# Antibody Fv designs against a DUF2621 family protein

The target was a DUF2621 family protein from an Omnitrophica bacterium.

Target sequence: MTDPDRIPMKWEEETERKFNIVLEQIPALIRGVAETLVSKKAVRIVREDNRQLVEEKDMVAAFFSETPAGFRKDMIRSLEELGVDYKAYGFNAD

Starting Fv: VH: QVHLEESGGGLVKPGGSLRLSCVASGFTFSSYDMSWIRQAPGKGLEWLSYIRSSGSFTSNADSMKGRFTISRDNARSSLYLQVHSLRVEDTAVYYCARHSSDDSTGIYFVDHWGQGTLVTVSS VL: QSALTQPPSASGTPGQRVTISCSGSSSNVELAFVHWYQQLPGTAPKLLIYSNNKRASGVPDRFSGSRSGTSASLAISGLRSEDEADYYCAANDYQEAKAVFGTGTKVTVL

Backbone model:
């Protein structure tokens, strides 16, 4: 190991499971890019906050940040089906 | 051997309709996303429509919206394109195409094509 | 959505290197990955390169791909007469969830 900055960011187990479930509902044409953009955003949020663990709030913020406008409703529905209270994190369905 | 066989093309008058079919063999059809792609004579490739392996999602080129409907029957290993209100500029070879993924990135791309079926729209 | 832009033609003599550019946007070529297809005369297209630079099974290593920003390139080194074909780039657009093809490049071997 020659670069300590390459240490992978840890995810809370339940949050990672929910992340993967939401990804599977994204059209395959864009799923791989969506995975990269959302996961990188979630990790960036955690690092800028000086934390070491991706939690549900970080995943939610990342999905709201990186989801194309035309797919926002579908993304929100996916979170609701998982019982994720995105409103508690300051996000709106509107 | 992955094989995709299109059918249902032919000569049709403007305003007419056709149903294109593609029968798949040599792979588990229900596990793969599919597309229709066309090529007008002497022109380039044009993506038309995409359907997820389950059939739960479709995406269409903007110019084709409302006139083309993609569907699939996984029990028959078959892909369909219903084309309505045909115009002379819809004259093309229509290809059935299978998507595969790059495991390392999760990126989807077309990895196999059928030989195509010719649709000619003429009065 | 607009096609990805390619030069309409390129040519070379046997043994030369030919490159084909593919120009797109931030929502497709830059964010997503670029794939390349070869279409020999009278045949269906065949996958040549996927995910910017990975060769499909059976494709010789004289075919290579690269991407920088909103542009991608296919290179054919050691040009051979059987390489005479049309070549198309392709990418998925992240904002619209749609596939996009390039305008195509006819390669002629002189």
């Amino acid at each position: 190991m020659t670069d300590p900055d390459r240490i992978p960011m840890k995810w809370e187990e339940e949050t990672e499971r929910k992340f993967n479930i939401v990804l599977e509902q994204i059209p395959a044409l864009i799923r791989g890019v969506a995975e990269t953009l959302v996961s990188k955003k979630a990790v960036r949020i955690v690092r800028e906050d000086n934390r070491q663990l991706v939690e549900e709030k970080d995943m939610v913020a990342a999905f709201f940040s990186e989801t194309p406008a035309g797919f926002r409703k579908d993304m929100i529905r996916s979170l609701e089906e998982l019982g994720v209270d995105y409103k508690a994190y300051g996000f709106n369905a509107d | 051997q992955v094989h995709l066989e299109e059918s249902g093309g032919g000569l049709v008058k403007p305003g007419g309709s056709l149903r294109l079919s593609c029968v798949a063999s040599g792979f588990t059809f229900s596990s793969y996303d599919m597309s229709w792609i066309r090529q007008a004579p002497g022109k380039g490739l044009e993506w038309l429509s995409y359907i997820r392996s389950s059939g739960s999602f479709t995406s269409n080129a903007d110019s084709m919206k409302g006139r083309f409907t993609i569907s699939r029957d996984n029990a028959r290993s078959s892909l369909y394109l219903q084309v309505h209100s045909l115009r002379v500029e819809d004259t093309a070879v229509y290809y059935c195409a299978r998507h595969s993924s790059d495991d390392s990135t999760g990126i989807y791309f077309v990895d196999h094509w059928g030989q195509g079926t010719l649709v000619t729209v003429s009065s | 959505q607009s096609a990805l832009t390619q030069p309409p033609s390129a040519s070379g003599t046997p043994g030369q290197r030919v490159t084909i550019s593919c120009s797109g946007s931030s929502s497709n070529v830059e964010l997503a990955f670029v794939h390349w297809y070869q279409q020999l005369p009278g045949t269906a297209p065949k996958l040549l390169i996927y995910s910017n630079n990975k060769r499909a099974s059976g494709v010789p290593d004289r075919f290579s791909g690269s991407r920088s920003g909103t542009s991608a390139s296919l290179a054919i080194s050691g040009l051979r007469s059987e390489d005479e074909a049309d070549y198309y780039c392709a990418a998925n657009d992240y904002q619209e969830a749609k596939a996009v093809f390039g305008t195509g490049t006819k390669v002629t071997v002189l």

All structures and binding effects described here were computed rather than measured, and they may be mistaken.

## Contacts across the heavy and light CDRs

Design 1 combined H:Thr105Arg and L:Tyr94Phe (H: and L: mark the antibody chains, target residues have no prefix, and each chain is numbered sequentially). In CDR-H3, H:Thr105 had only grazed Gly32. In CDR-L3, L:Tyr94 had packed against Ile30, Val33, Ala34, Leu37 and Pro68 and hydrogen-bonded to the Glu66 backbone. The design came out far behind the starting Fv in the prediction, with no reliable binding pose. Losing the tyrosine hydroxyl or introducing a bulky cation near Arg31 could each have been responsible.

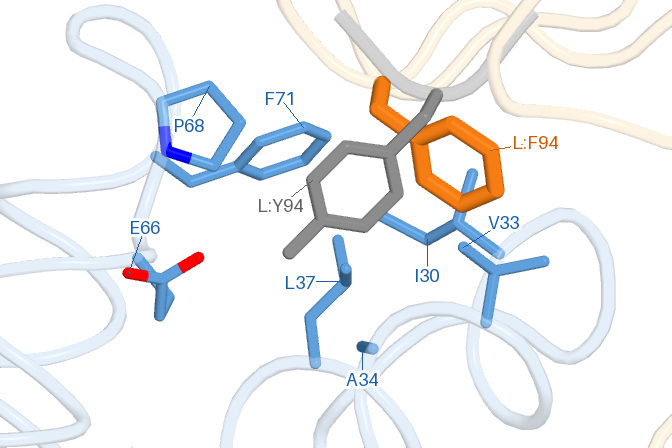
L:Tyr94Phe beside Ile30, Val33, Leu37 and Glu66, with the old side chain in gray, the new one in orange and target residues in blue. Throughout, dashed lines are the polar contacts of just the one model drawn; a bond that most other predictions lack is treated as absent in the text.

Design 2, also made from the starting Fv, carried H:Phe57Met in CDR-H2 and L:Leu31Phe in CDR-L1. The original residues had rested on Pro27 and Leu37, respectively. The prediction put this pair well behind the parent, and the complex could not be modelled with confidence. Both positions stayed hydrophobic, so shape may have mattered: methionine lacks a flat ring to lay against proline, and phenylalanine needs more room than leucine.

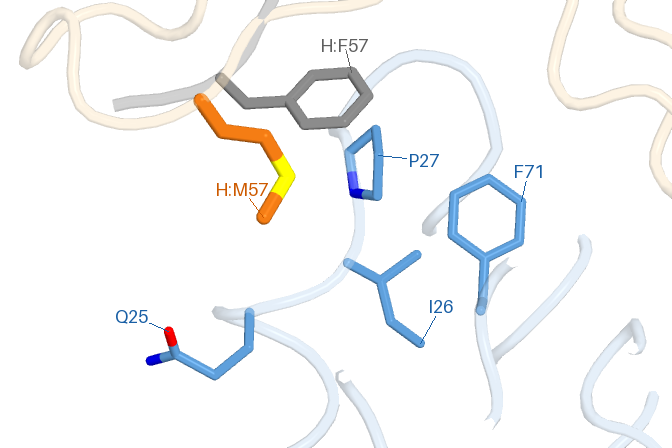
H:Phe57Met near Pro27 and Phe71.

In design 3, H:Ile107Tyr enlarged a CDR-H3 residue that had packed on Gly32, and L:Ala97Leu enlarged a CDR-L3 residue lying against Ile30 and Phe71. It came out far behind in the prediction. H:Tyr107 reached both Gly32 and Val33, while L:Leu97 kept Ile30 but exchanged Phe71 for Pro68 and Gly70. The added contacts evidently did not compensate, perhaps because one or both larger side chains disturbed a close fit.

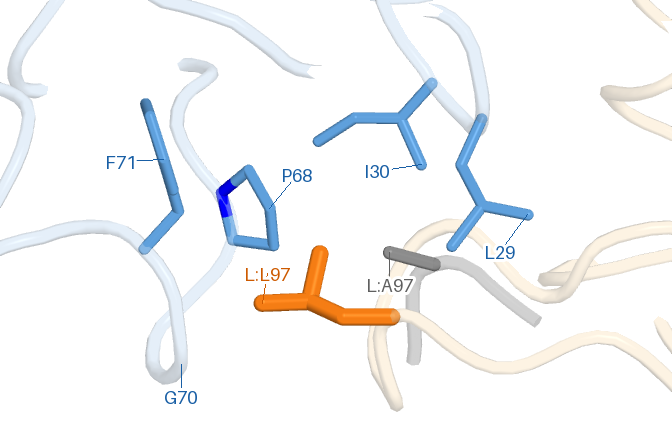
L:Ala97Leu with Ile30, Pro68, Gly70 and Phe71.

Design 4 paired H:Tyr108Phe, at a CDR-H3 contact with Ala28, with L:Tyr94Gln, at the hydrophobic patch around Ile30 and Val33. It fell a long way behind the parent in the prediction and yielded no dependable pose. Glutamine can form hydrogen bonds but offers little nonpolar surface for that patch, although the missing hydroxyl at H:108 could also have contributed.

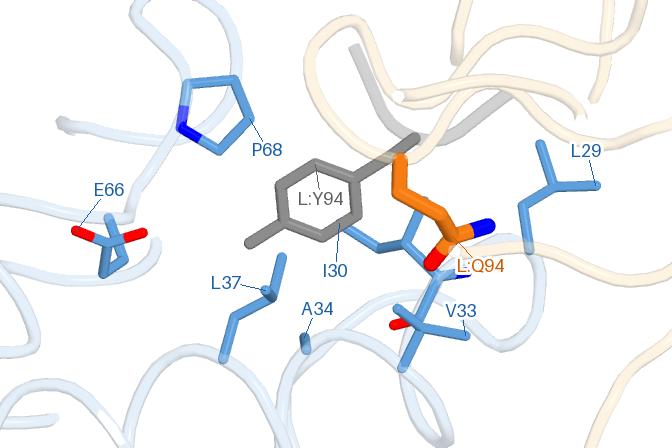
L:Tyr94Gln among Ile30, Val33, Leu37 and Pro68.

Design 5 introduced H:Arg52Lys and L:Tyr94Ile. In CDR-H2, H:Arg52 had hydrogen-bonded to the Glu24 backbone while sitting near the like charge of Arg31, and L:Tyr94 had spanned the patch and reached Glu66. In the prediction the result was far behind the parent, again without a trustworthy pose. Lysine retained the positive charge, and isoleucine lacked the reach and polar tip of tyrosine, but their effects could not be separated.

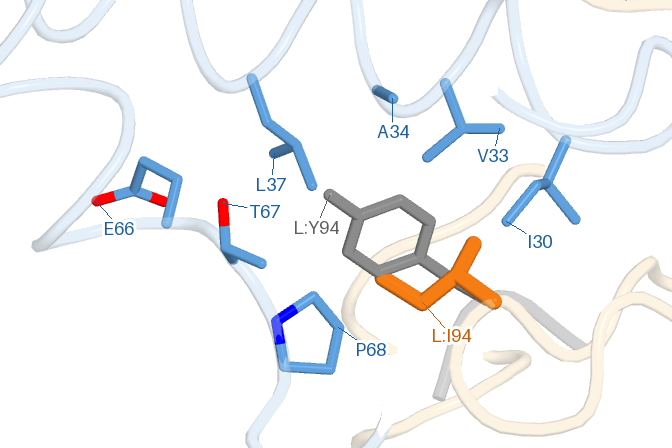
L:Tyr94Ile facing Ile30, Val33, Leu37 and Glu66.

## CDR-H2 near Ala28 and Arg31

Design 6 made the single substitution H:Arg52Glu, replacing the arginine that had bonded to the Glu24 backbone close to Arg31. It came out ahead in the prediction and became the new parent. H:Glu52 gave up the Glu24 bond, packed against Ala28 and hydrogen-bonded to that residue's backbone. Reversing the charge probably relieved repulsion from Arg31, and a carboxylate is well suited to accepting a bond from an exposed backbone amide in a loop. No salt bridge with Arg31 was seen.

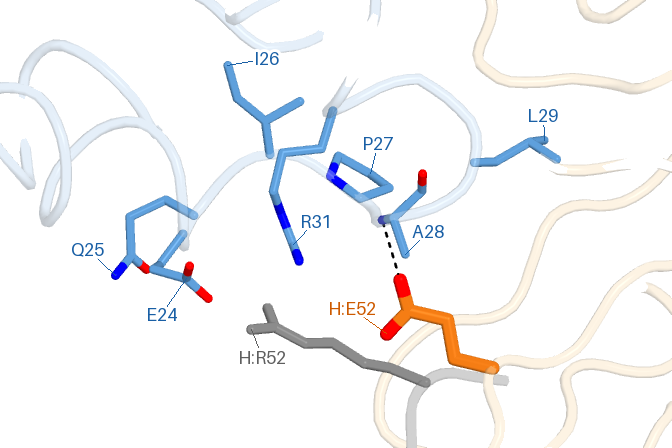
H:Arg52Glu near Glu24, Ala28 and Arg31.

## CDR-L3 at the patch around Val33

Design 7 added only L:Tyr94Arg to the new parent, exchanging the ring that had covered Ile30, Val33, Ala34, Leu37 and Pro68 for a long cation. The prediction left it far behind, and no convincing pose emerged. Although arginine might in principle have paired with Glu66, the tyrosine's bond had been to the backbone, and the surrounding nonpolar surface was probably a poor setting for a charge.

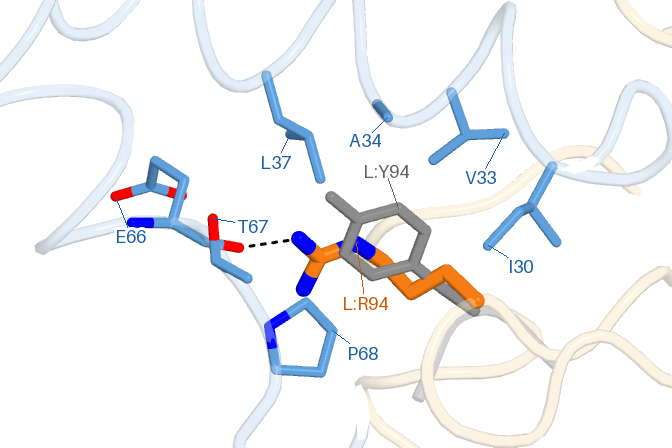
L:Tyr94Arg with Val33, Leu37, Glu66 and Pro68.

The opposite charge went into the same patch in design 8, through L:Tyr94Asp. This design also came out far behind the parent in the prediction, with its placement on the target uncertain. Aspartate was probably too short to cover the patch, and burying its carboxylate near the acidic Glu66 would be costly.

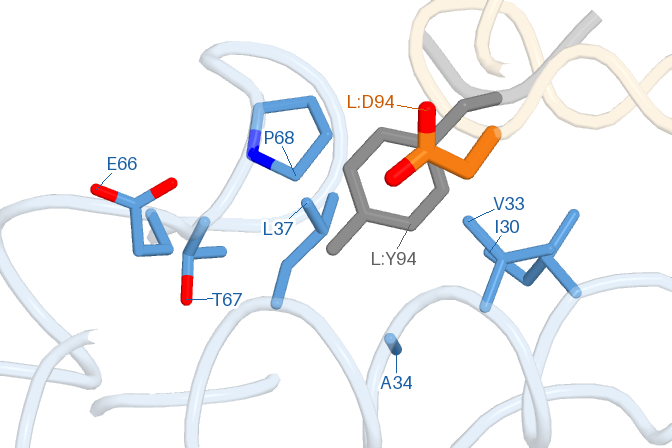
L:Tyr94Asp with Ile30, Val33, Leu37 and Glu66.

Design 9 used L:Tyr94His, putting a smaller, more polar aromatic ring where tyrosine had bridged the patch and Glu66. It trailed the parent by a wide margin in the prediction. Histidine still packed on Val33 and Leu37, but lost Ile30, Ala34, Pro68 and the backbone hydrogen bond. Together, the single substitutions suggested that the site needed tyrosine's combination of length, broad ring surface and hydrogen bonding.

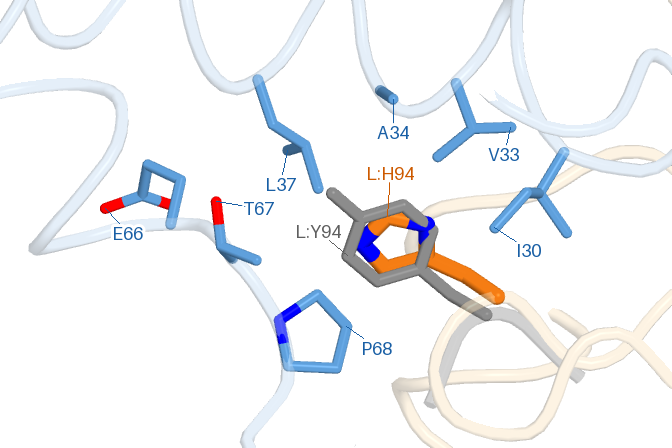
L:Tyr94His beside Val33, Leu37, Glu66 and Pro68.

## The loop from Pro27 to Ile30 and its surroundings

Design 10 combined H:Tyr50Trp in CDR-H2 with H:Tyr108Phe. These tyrosines had packed on the adjacent loop residues Leu29 and Ala28, respectively. Far behind the parent in the prediction, the design gave no reliable complex. Tryptophan may have crowded Leu29, and both substitutions removed a hydroxyl, but neither was tested alone.

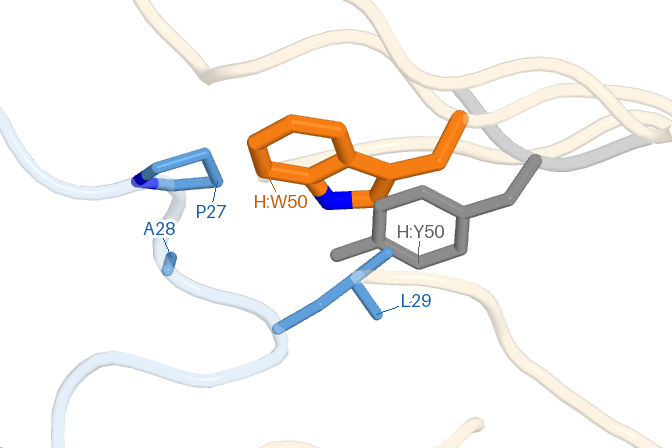
H:Tyr50Trp next to Pro27, Ala28 and Leu29.

Design 11 joined the reversion H:Glu52Arg to H:Phe109Tyr in CDR-H3. The glutamate had packed on and bonded to Ala28, whereas H:Phe109 had made no lasting contact with the target. The pair came out far behind in the prediction. H:Arg52 returned to the Glu24 backbone and the vicinity of Arg31, H:Tyr109 stayed clear of the target, and H:Tyr50 gained a hydrogen bond to the Ala28 backbone. Renewed charge repulsion would agree with design 6, though an indirect effect of H:Tyr109 remained possible.

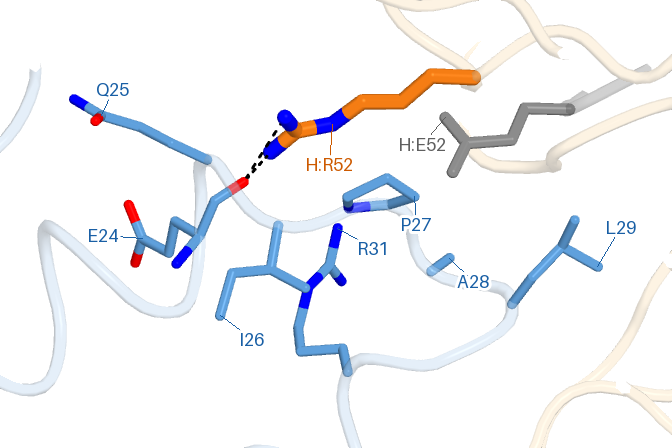
H:Glu52Arg with Glu24, Ala28 and Arg31.

In design 12, H:Glu52Leu replaced the hydrogen-bonding partner of Ala28, and L:Lys98Met changed a CDR-L3 residue that had merely brushed Leu29. The prediction placed it well behind the parent. H:Leu52 made only faint contact with Pro27 and Ala28, L:Met98 remained marginal at Leu29, and L:Leu31 gained packing on Val33. Leucine provided neither a negative charge nor a side-chain hydrogen bond, which may explain the loss, although the methionine could have shared in it.

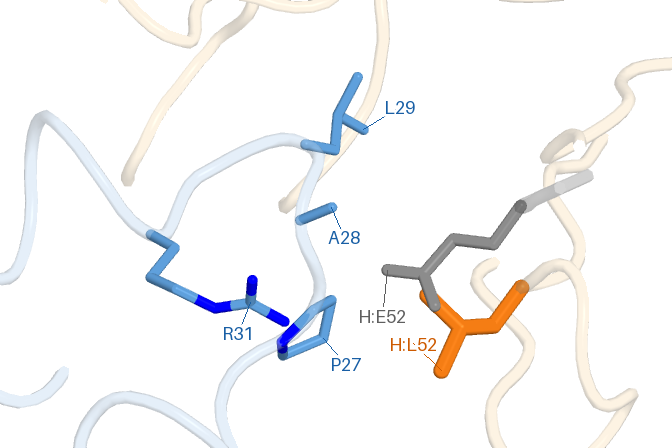
H:Glu52Leu near Pro27, Ala28 and Arg31.

Design 13 changed neighbouring CDR-H3 residues with H:Ile107Val and H:Tyr108Lys. In the parent, H:Ile107 had only skimmed Val33, and H:Tyr108 had packed on Ala28. This design came out ahead in the prediction, and both substitutions were carried forward with H:Glu52. H:Val107 made no persistent target contact, H:Lys108 packed on both Ala28 and Leu29, and H:Tyr50 gained a hydrogen bond to the Leu29 backbone. The flexible hydrocarbon stem of lysine may have followed the loop more closely than a ring, or the smaller valine may have let CDR-H3 settle. The gain could be credited only to the pair.

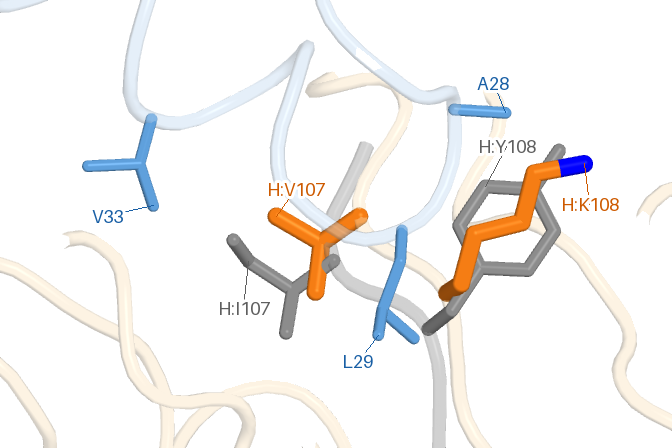
H:Tyr108Lys and H:Ile107Val with Ala28, Leu29 and Val33.

Design 14 added H:Gly106Arg in CDR-H3 and L:Lys98Thr to this parent, at positions that had lightly touched Gly32 and Leu29, respectively. It came out about level in the prediction, and the parent was retained. H:Arg106 formed a salt bridge with Glu35, while L:Thr98 stayed at the fringe of Leu29. Salt bridges exposed to water often contribute little, which may be why this one brought no net advantage.

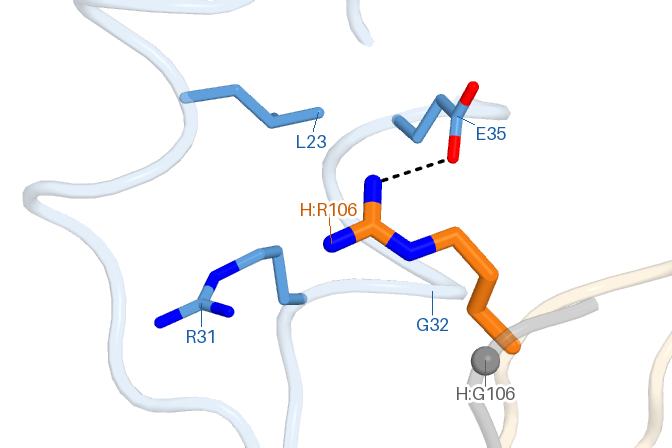
H:Gly106Arg near Arg31, Gly32 and Glu35.

Design 15 combined H:Glu52Asp, shortening the residue bonded to Ala28, with L:Ala97Thr, enlarging the one set against Ile30 and Phe71. It came out far behind the parent in the prediction. H:Asp52 had no stable contact with the target, and L:Thr97 packed on Pro27 and Ile30 but lost Phe71, as leucine had in design 3. Aspartate was probably too short to reach the loop despite keeping the charge, though either substitution could have caused the decline.

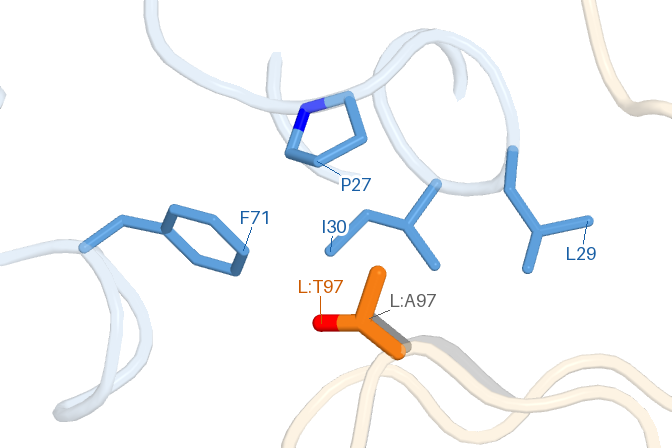
L:Ala97Thr with Pro27, Ile30 and Phe71.

## The interface as a whole

The best design overall was design 13, carrying H:Arg52Glu, H:Ile107Val and H:Tyr108Lys with an unchanged light chain. It came out far ahead of the starting Fv in the prediction, and its interface was modelled with confidence.

Final Fv: VH: QVHLEESGGGLVKPGGSLRLSCVASGFTFSSYDMSWIRQAPGKGLEWLSYIESSGSFTSNADSMKGRFTISRDNARSSLYLQVHSLRVEDTAVYYCARHSSDDSTGVKFVDHWGQGTLVTVSS VL: QSALTQPPSASGTPGQRVTISCSGSSSNVELAFVHWYQQLPGTAPKLLIYSNNKRASGVPDRFSGSRSGTSASLAISGLRSEDEADYYCAANDYQEAKAVFGTGTKVTVL

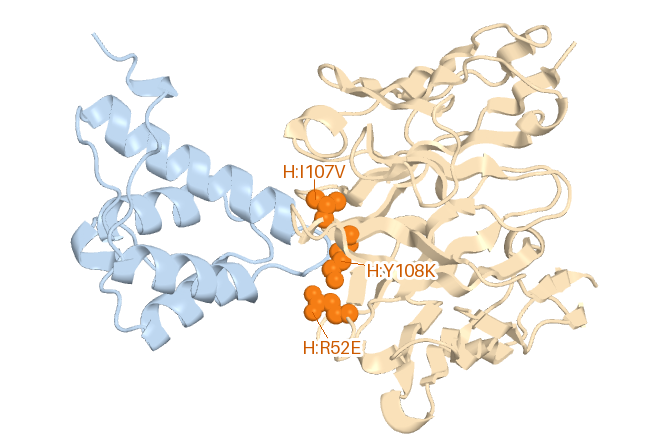
The whole final complex, with the target in pale blue, the binder in pale orange and side chains that differ from the start as orange spheres.

The predictions favored a binder that gripped the loop from Pro27 to Ile30 through close packing and backbone hydrogen bonds. H:Glu52 bonded to Ala28, and H:Tyr50 and L:Asn92 bonded to Leu29. H:Phe57 covered Pro27 and Phe71, while H:Lys108, accompanied by the small H:Val107, lay along Ala28 and Leu29. On the adjoining helix, L:Phe33 met Val33 and L:Leu31 met Leu37.

The clearest predicted preferences were for tyrosine at L:94, covering the hydrophobic patch and reaching the Glu66 backbone, and for glutamate at H:52, where both acidity and length appeared to matter. A small residue at L:97 seemed to suit Ile30 and Phe71, although that evidence came only from paired substitutions. The predictions argued against a positive charge at H:52 and against charged or smaller side chains at L:94. Less directly, they discouraged extra bulk at H:50, H:107, L:31 and L:97.